Designing a minibinder against a putative pre-16S rRNA nuclease

The target is a putative pre-16S rRNA nuclease from a Clostridiales bacterium, possibly one domain of the full protein. The site, mostly helices with adjoining strands and loops, mixes hydrophobic side chains with charged and polar ones. A binder has to cover the greasy parts, which gain from leaving water, without stranding polar groups that need water or a partner.

Target sequence: MGEQNGRIIALDVGDVRVGVAVSDPTATIAQPLEVYKRVGYTPDCKYVLELSKRFSTDRVLLGLPLNMDGTRGMQAEKAMAFGKVLENAGLRVYYQDERMTTITAESILISGSVRREDRKLHVDKLAATVILEQWLASGQR

Starting binder, 66 residues with two helices facing the target: HLSGAERASERMRRRELRHNRERLRALRKILENYERGPGPDGYPAQAEVSKEVIAEVEAEIRRLEQ

Computed backbone of the complex, before any changes:
């Protein structure tokens, strides 16, 4: 019962930017949304609360960038710290195991087919969309 | 007989393969969504970037399989 028909907001939280993806209302399709430039935990949290209001959902999914051996490194600790800020603000926070991968800006530049300075934004949105798609495929854990 | 270090290295390689294959599955699904029913907002740049990322993940999988 519960939340199976609500949207999920997925965040790929980096040091400088947050990639954002959102699901449809039935939590079936992952869609890219935007990239947010970080300011600090309090303004960043307000931005997420505004997303929650915009999409009428309190379900927020964070990528958890674990080391390949499953341990938490510095980036994973930072993601969990932000997750606690969001939980304290009243949001329901979930985590998707996103162990380190080789997808980088250099990989995208090899192709050269996207010439815009917007390439980083598309990669950031794609990363958030992958996080959400993996969550949806796992039976919404 | 594999050594302890060789077993650990092989376990890490298998974990990386599993994660890259899972990521590839997700990326292919995302590309299908972009191509099957993109809204008028246009997802052509996202689809193009997704194809490029897919090619890189495929190459990484091939490298790990060697």
């Amino acid at each position: 019962m519960g939340e199976q028909n609500g949207r999920i907001i997925a965040l790929d939280v980096g040091d400088v930017r947050v990639g954002v993806a959102v699901s449809d209302p039935t939590a079936t399709i992952a869609q890219p949304l935007e990239v947010y430039k970080r300011v600090g935990y309090t303004p960043d949290c307000k931005y997420v609360l505004e997303l929650s209001k915009r999409f009428s959902t309190d379900r927020v999914l964070l990528g958890l960038p674990l080391n390949m051996d499953g341990t938490r490194g510095m980036q994973a600790e930072k993601a969990m710290a932000f997750g606690k800020v969001l939980e304290n603000a009243g949001l329901r926070v979930y985590y998707q195991d996103e162990r380190m991968t080789t997808i980088t800006a250099e990989s995208i530049l090899i192709s050269g087919s996207v010439r815009r300075e917007d390439r980083k934004l598309h990669v950031d949105k794609l990363a958030a969309t992958v996080i959400l798609e993996q969550w949806l495929a796992s039976g919404q854990r | 007989h594999l050594s302890g270090a060789e077993r650990a290295s092989e376990r890490m390689r298998r974990r990386e393969l599993r994660h890259n294959r899972e990521r590839l599955r997700a990326l292919r699904k995302i590309l299908e969504n972009y191509e099957r029913g993109p809204g008028p907002d246009g997802y052509p740049a996202q689809a193009e970037v997704s194809k490029e990322v897919i090619a890189e993940v495929e190459a990484e999988i091939r490298r790990l399989e060697q």

Nothing here is measured in a lab: the structures are computed, and every effect is a model's prediction. Each variant is made from, and compared with, the best design so far, called the parent sequence.

1. H to R at position 19, K to R at position 29 and V to F at position 49 make the binder far less likely to bind, by the model. In the parent sequence, H19 rests on the target's M68 and R99, K29 on E133, and V49 on H122 and V123. The variant has no reliable placement. A phenyl ring may crowd the space that valine fills, but either arginine could also be responsible.

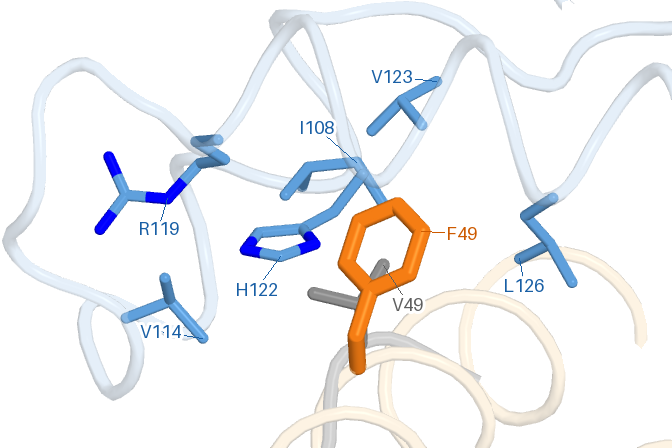
V to F at position 49 on the parent's pose, near H122, V123 and L126, with the old side chain gray, the new one orange and target residues blue. Throughout, dashed lines are the polar contacts of just the one model drawn; only those that persist from model to model count as bonds in the text.

2. With E to P at position 22 and V to A at position 49, predicted affinity falls sharply. The model cannot settle on a complex. E22 only grazes the target's Q134, but proline lacks the backbone NH that the first helix needs. Alanine offers H122 and V123 less surface than valine does. Either could explain the loss.

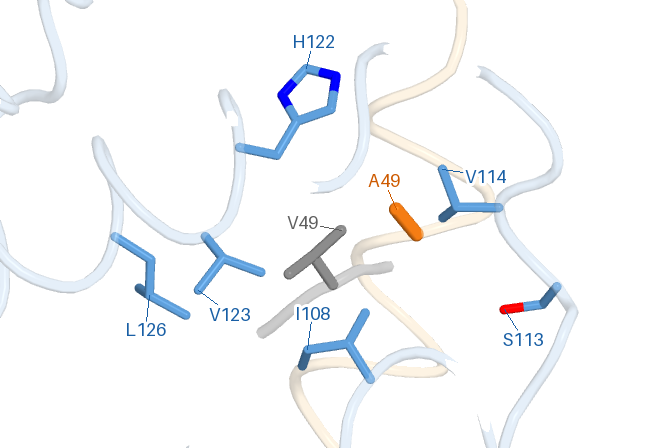
V to A at position 49 on the parent's pose, near H122 and V123.

3. R to H at position 15, E to N at position 16 and I to P at position 30 are expected to hurt badly. No dependable pose results. The parent's R15 and E16 lie by the target's M68, while I30 sits against L126, T129, V130 and E133. Proline could disrupt both that packing and the helix, though its effect is not isolated.

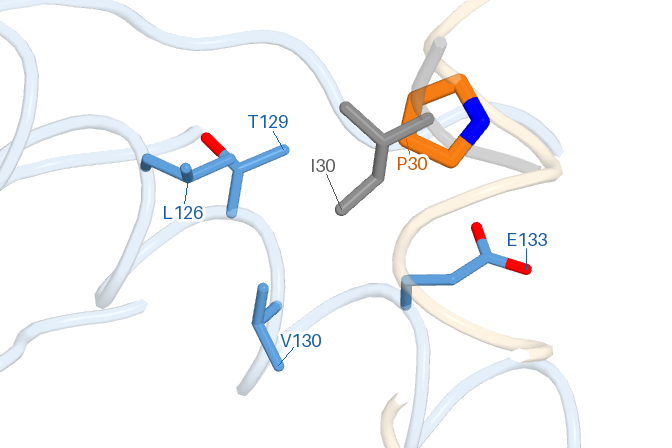
I to P at position 30 on the parent's pose, facing L126, T129, V130 and E133.

4. For R to F at position 15, I to V at position 30 and E to T at position 60, predicted affinity drops steeply. The binder's placement becomes uncertain. R15 and E60 make only glancing contacts, the latter with the target's T102. Valine removes one carbon from the well-packed position 30, a possible cost that cannot be separated from the other swaps.

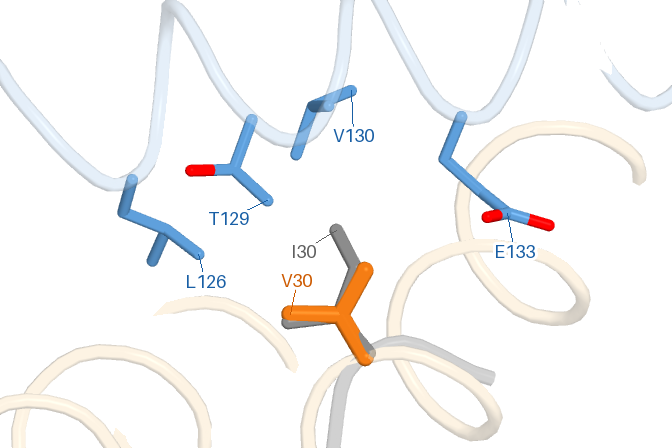
I to V at position 30 on the parent's pose, facing L126, T129, V130 and E133.

5. R to M at position 15 and R to K at position 23 leave the binder much less likely to bind, by the model. Again there is no trustworthy complex. The parent's R23 brushes the target's E98, T101, I103, V130 and Q134. Lysine keeps that charge, whereas methionine removes the one at position 15. Such light contacts do not explain the loss.

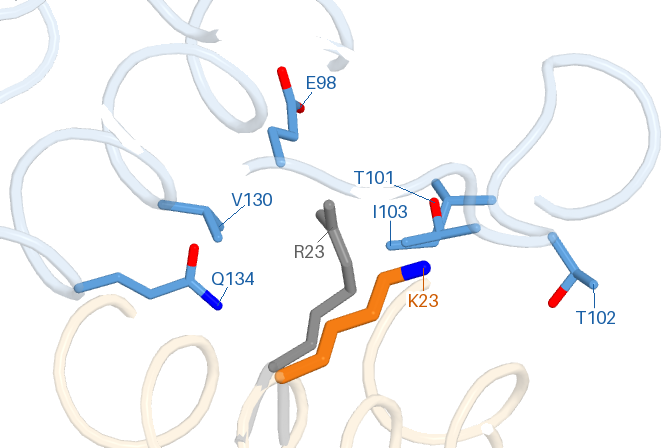
R to K at position 23 on the parent's pose, near E98, I103, V130 and Q134.

6. R to L at position 15, alone, is expected to hurt severely. This one swap leaves the model without a convincing pose, although R15 only skims the target's M68 and D69. Attraction to the acidic D69 may matter, but the contacts do not show it. Variants 3, 4 and 5 also remove this arginine, so their losses say little about their other swaps.

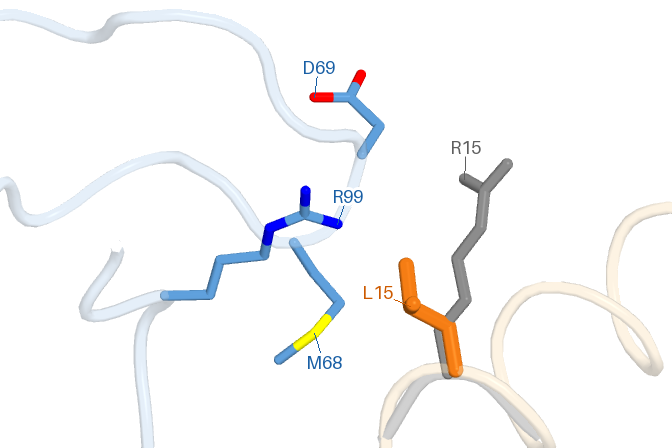
R to L at position 15 on the parent's pose, near M68, D69 and R99.

7. With R to L at position 23, predicted affinity rises. Where arginine touches several target residues loosely, leucine settles against M100 and V130. A nonpolar side chain probably suits these two hydrophobic partners better than a charge does. Elsewhere, the binder's Q46 gains contact with the target's P32, and H19 leaves M68. This variant becomes the parent sequence.

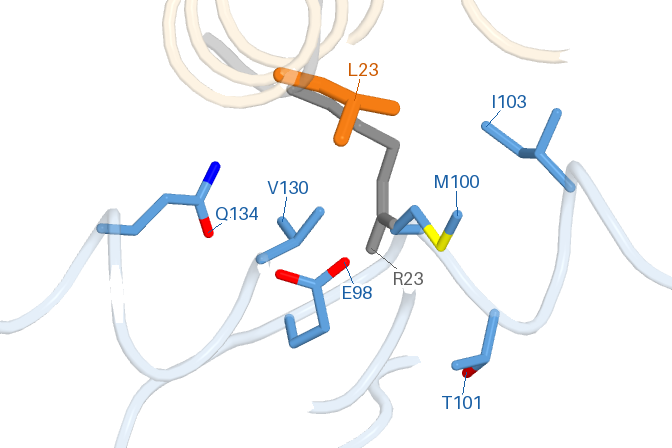
R to L at position 23, with M100, I103 and V130.

8. N to V at position 20, I to Y at position 30 and S to W at position 50 are expected to do considerable harm. The model finds no clear way to seat the binder. In the parent, N20 just reaches the target's I103, while I30 and S50 both border L126. Two large rings there may overfill the interface, though valine could contribute too. None is kept.

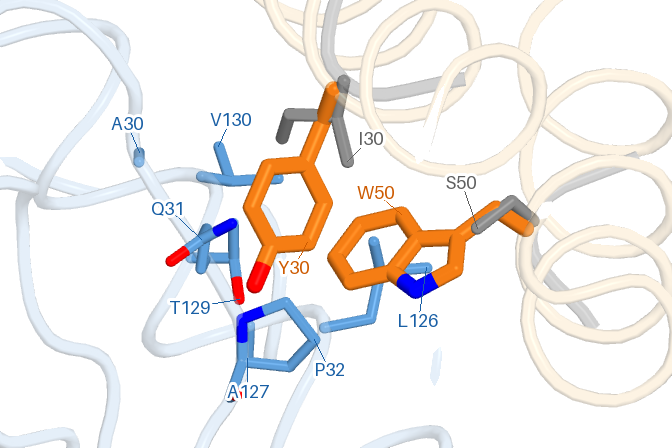
I to Y at position 30 and S to W at position 50 on the parent's pose, near P32, L126, T129 and V130.

9. Given N to L at position 20 and Q to F at position 46, the binder is more likely to bind, by the model. L20 has no consistent target contact. Q46 lies on the target's P32 and H122, whereas F46 meets P32, K125 and L126, nonpolar surface that suits a phenyl ring. The pose shifts: the binder's D41 forms a salt bridge with K125, and L23 loses M100. F46 is the more visible change, but neither swap is tested alone. Both enter the parent sequence.

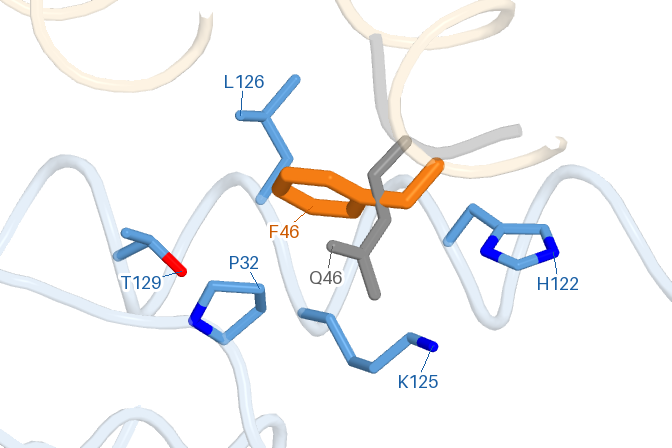
Q to F at position 46, with P32, H122, K125 and L126.

10. E to D at position 56 leaves predicted affinity about level. The glutamate has no stable contact in this parent, and the shorter aspartate touches the target's I108. An acid beside a hydrophobic residue probably gains little. The parent sequence stands.

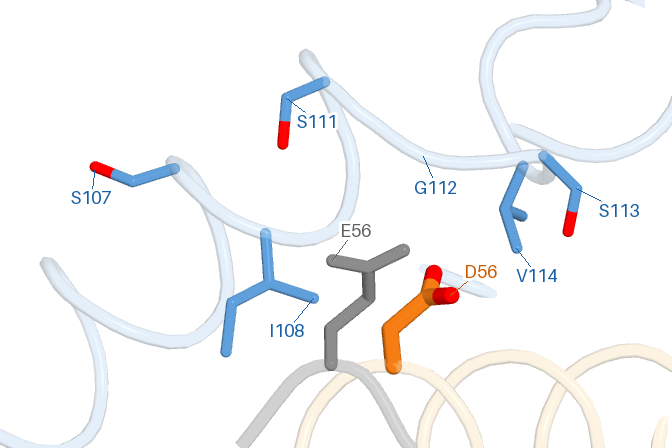
E to D at position 56, near S107, I108 and S111.

11. After E to P at position 52, predicted affinity falls a long way. E52 forms a salt bridge with the target's R119, and proline holds no lasting contact. The binder's I30 also loses L126, and F46 loses K125. Those distant losses suggest that proline distorts the second helix as well as removing the charge pair.

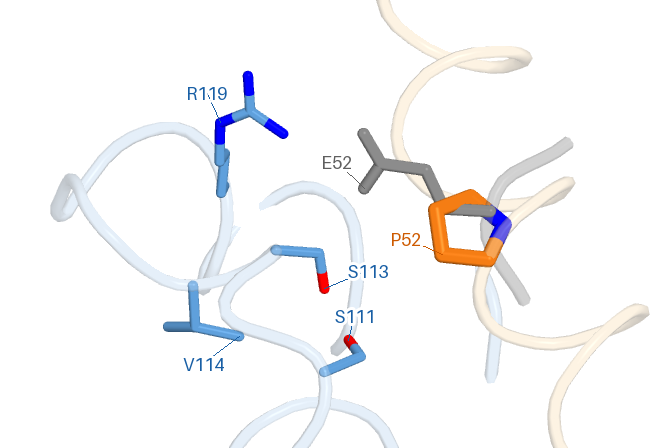
E to P at position 52, near S113, V114 and R119.

12. L to M at position 23, A to E at position 26 and E to R at position 56 make binding far less likely, by the model. No reliable complex emerges. The parent's L23 lies on the target's V130 and A26 on E133, while E56 has no firm partner. Glutamate at position 26 would face another acid, a plausible source of repulsion, but the swaps are not separated.

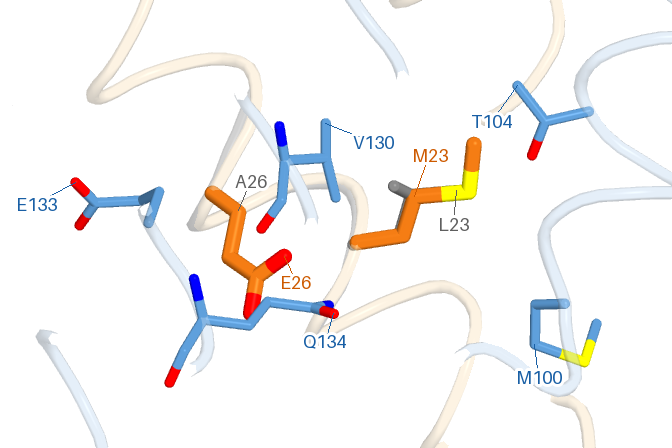
L to M at position 23 and A to E at position 26 on the parent's pose, near M100, V130 and E133.

13. L to D at position 20, L to E at position 23 and Y to F at position 43 are expected to hurt greatly. The pose becomes uncertain. L20 has no regular partner and Y43 only grazes the target's H122, but L23 covers V130. Putting a charge back on that hydrophobic spot may be costly, consistent with variant 7.

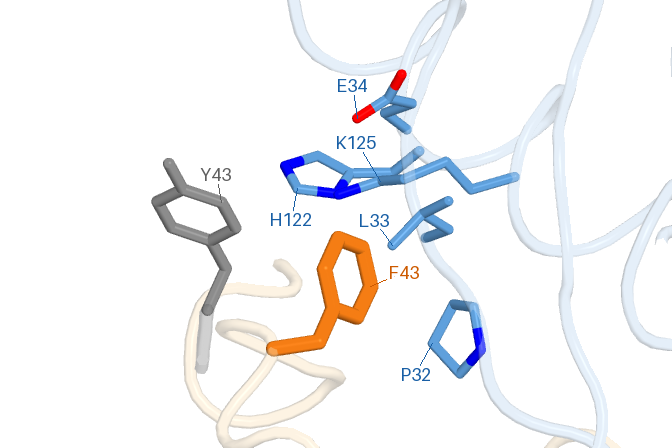
Y to F at position 43 on the parent's pose, near P32, H122 and K125.

14. Y to F at position 34, Y to D at position 43 and A to L at position 45 are expected to help. F34 keeps the tyrosine's contact with the target's P32. In the binder's loop, D43 packs against H122 and hydrogen-bonds to it, where Y43 hardly reaches. L45 meets the same histidine as A45, with a larger side chain. Holding H122 through both polar and nonpolar contacts may explain the gain, though no single swap can be credited. All three join the parent sequence.

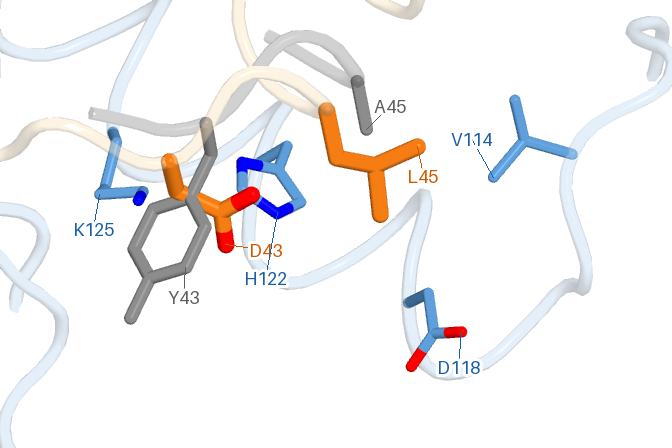
A to L at position 45 and Y to D at position 43, with V114, H122 and K125.

15. V to F at position 53 and E to W at position 56 barely move predicted affinity. F53 adds the target's I108 to valine's contact with L126. In the current parent, E56 touches I108, hydrogen-bonds to S111 and pairs with R119, and tryptophan keeps only I108. The binder's E52 also loses its hydrogen bond to S113. Extra packing may offset the lost polar contacts. Neither swap is kept.

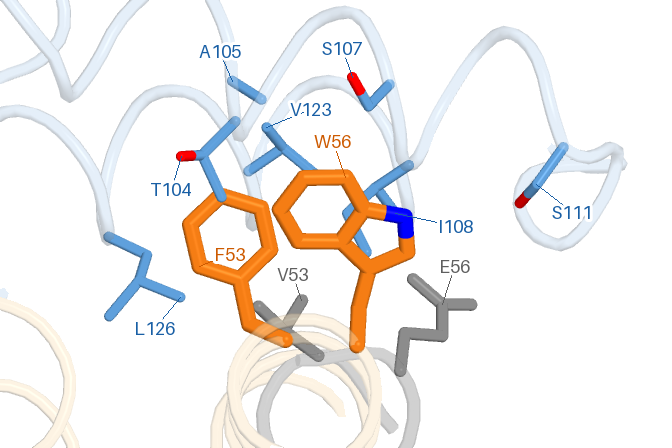
V to F at position 53 and E to W at position 56, with I108, S111 and L126.

16. With F to Y at position 46 and V to M at position 53, predicted affinity drops heavily. Y46 keeps the target's P32 and H122 but loses K125 and L126. M53 reaches T104 and I108 as well as L126, yet the binder's F34 loses P32, V49 loses H122, and E52 loses S113. Since a larger residue at position 53 is tolerated in variant 15, the tyrosine hydroxyl is the likelier cause, though this is unproven.

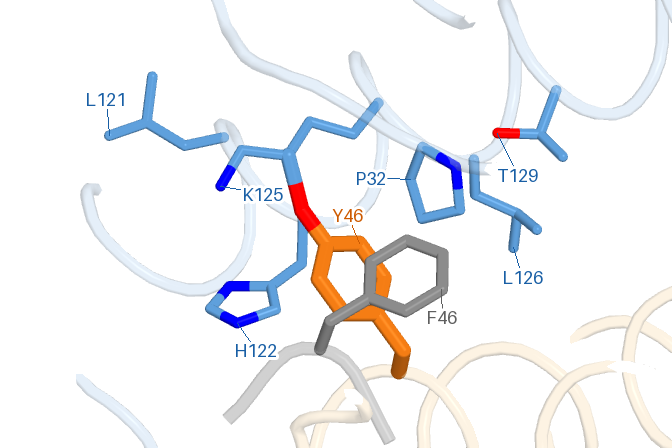
F to Y at position 46, with P32, H122, K125 and L126.

17. P to M at position 40 is expected to make little difference. The loop proline rests on the target's Q31 and L33, while methionine finds no steady partner. The salt bridge to K125 passes from the binder's D41 to D43, E16 gains M100, and E52 loses S113. These changes appear to balance, and the parent sequence stays.

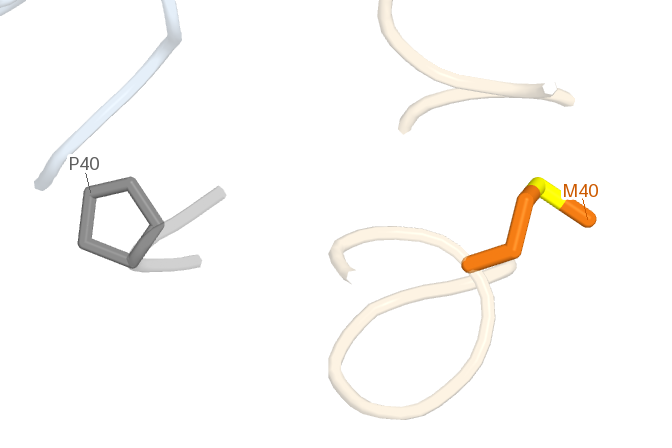
P to M at position 40, with the old binder laid onto the new pose and no target residue close enough to draw.

The best design overall is variant 14, which carries L20, L23, F34, D43, L45 and F46. By the model it is far more likely to bind than the starting design, and its interface is predicted with confidence.

Final sequence: HLSGAERASERMRRRELRHLRELLRALRKILENFERGPGPDGDPLFAEVSKEVIAEVEAEIRRLEQ

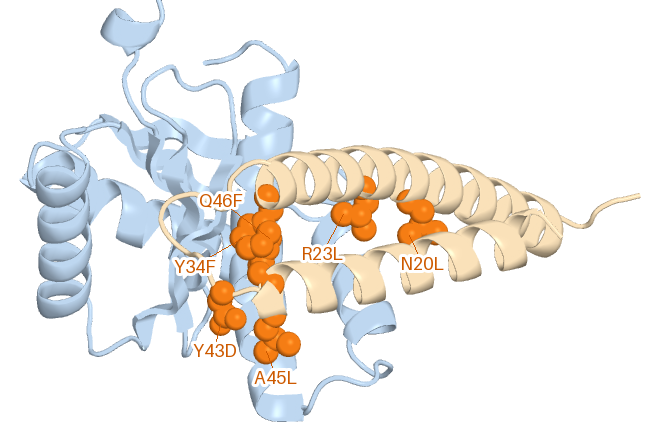
The final complex, with the target pale blue, the binder pale orange and side chains that differ from the start as orange spheres.

The predictions favor a hydrophobic center with polar partners around it. On the binder's first helix, L23, L27 and I30 cover the target's L126 and V130, and leucine at position 23 is the one gain traced to a single swap. F34 and F46 meet the target's P32, with F46 also spanning H122, K125 and L126. L45 and V49 supply further nonpolar contact with H122.

At the edges, the modelled complex pairs binder acids with the target's basic and polar groups: D41 with K125, D43 with H122, and E52 and E56 with R119 and nearby serines. Positions 40 and 56 appear tolerant of change, whereas R15 is best retained despite its modest contact.

The predictions argue against proline in the helices, most clearly at position 52, and against a charge at position 23. With less certainty, because these swaps come in groups, they also disfavor an acid at position 26, tyrosine at position 46, large rings at positions 30 and 50, and resizing V49.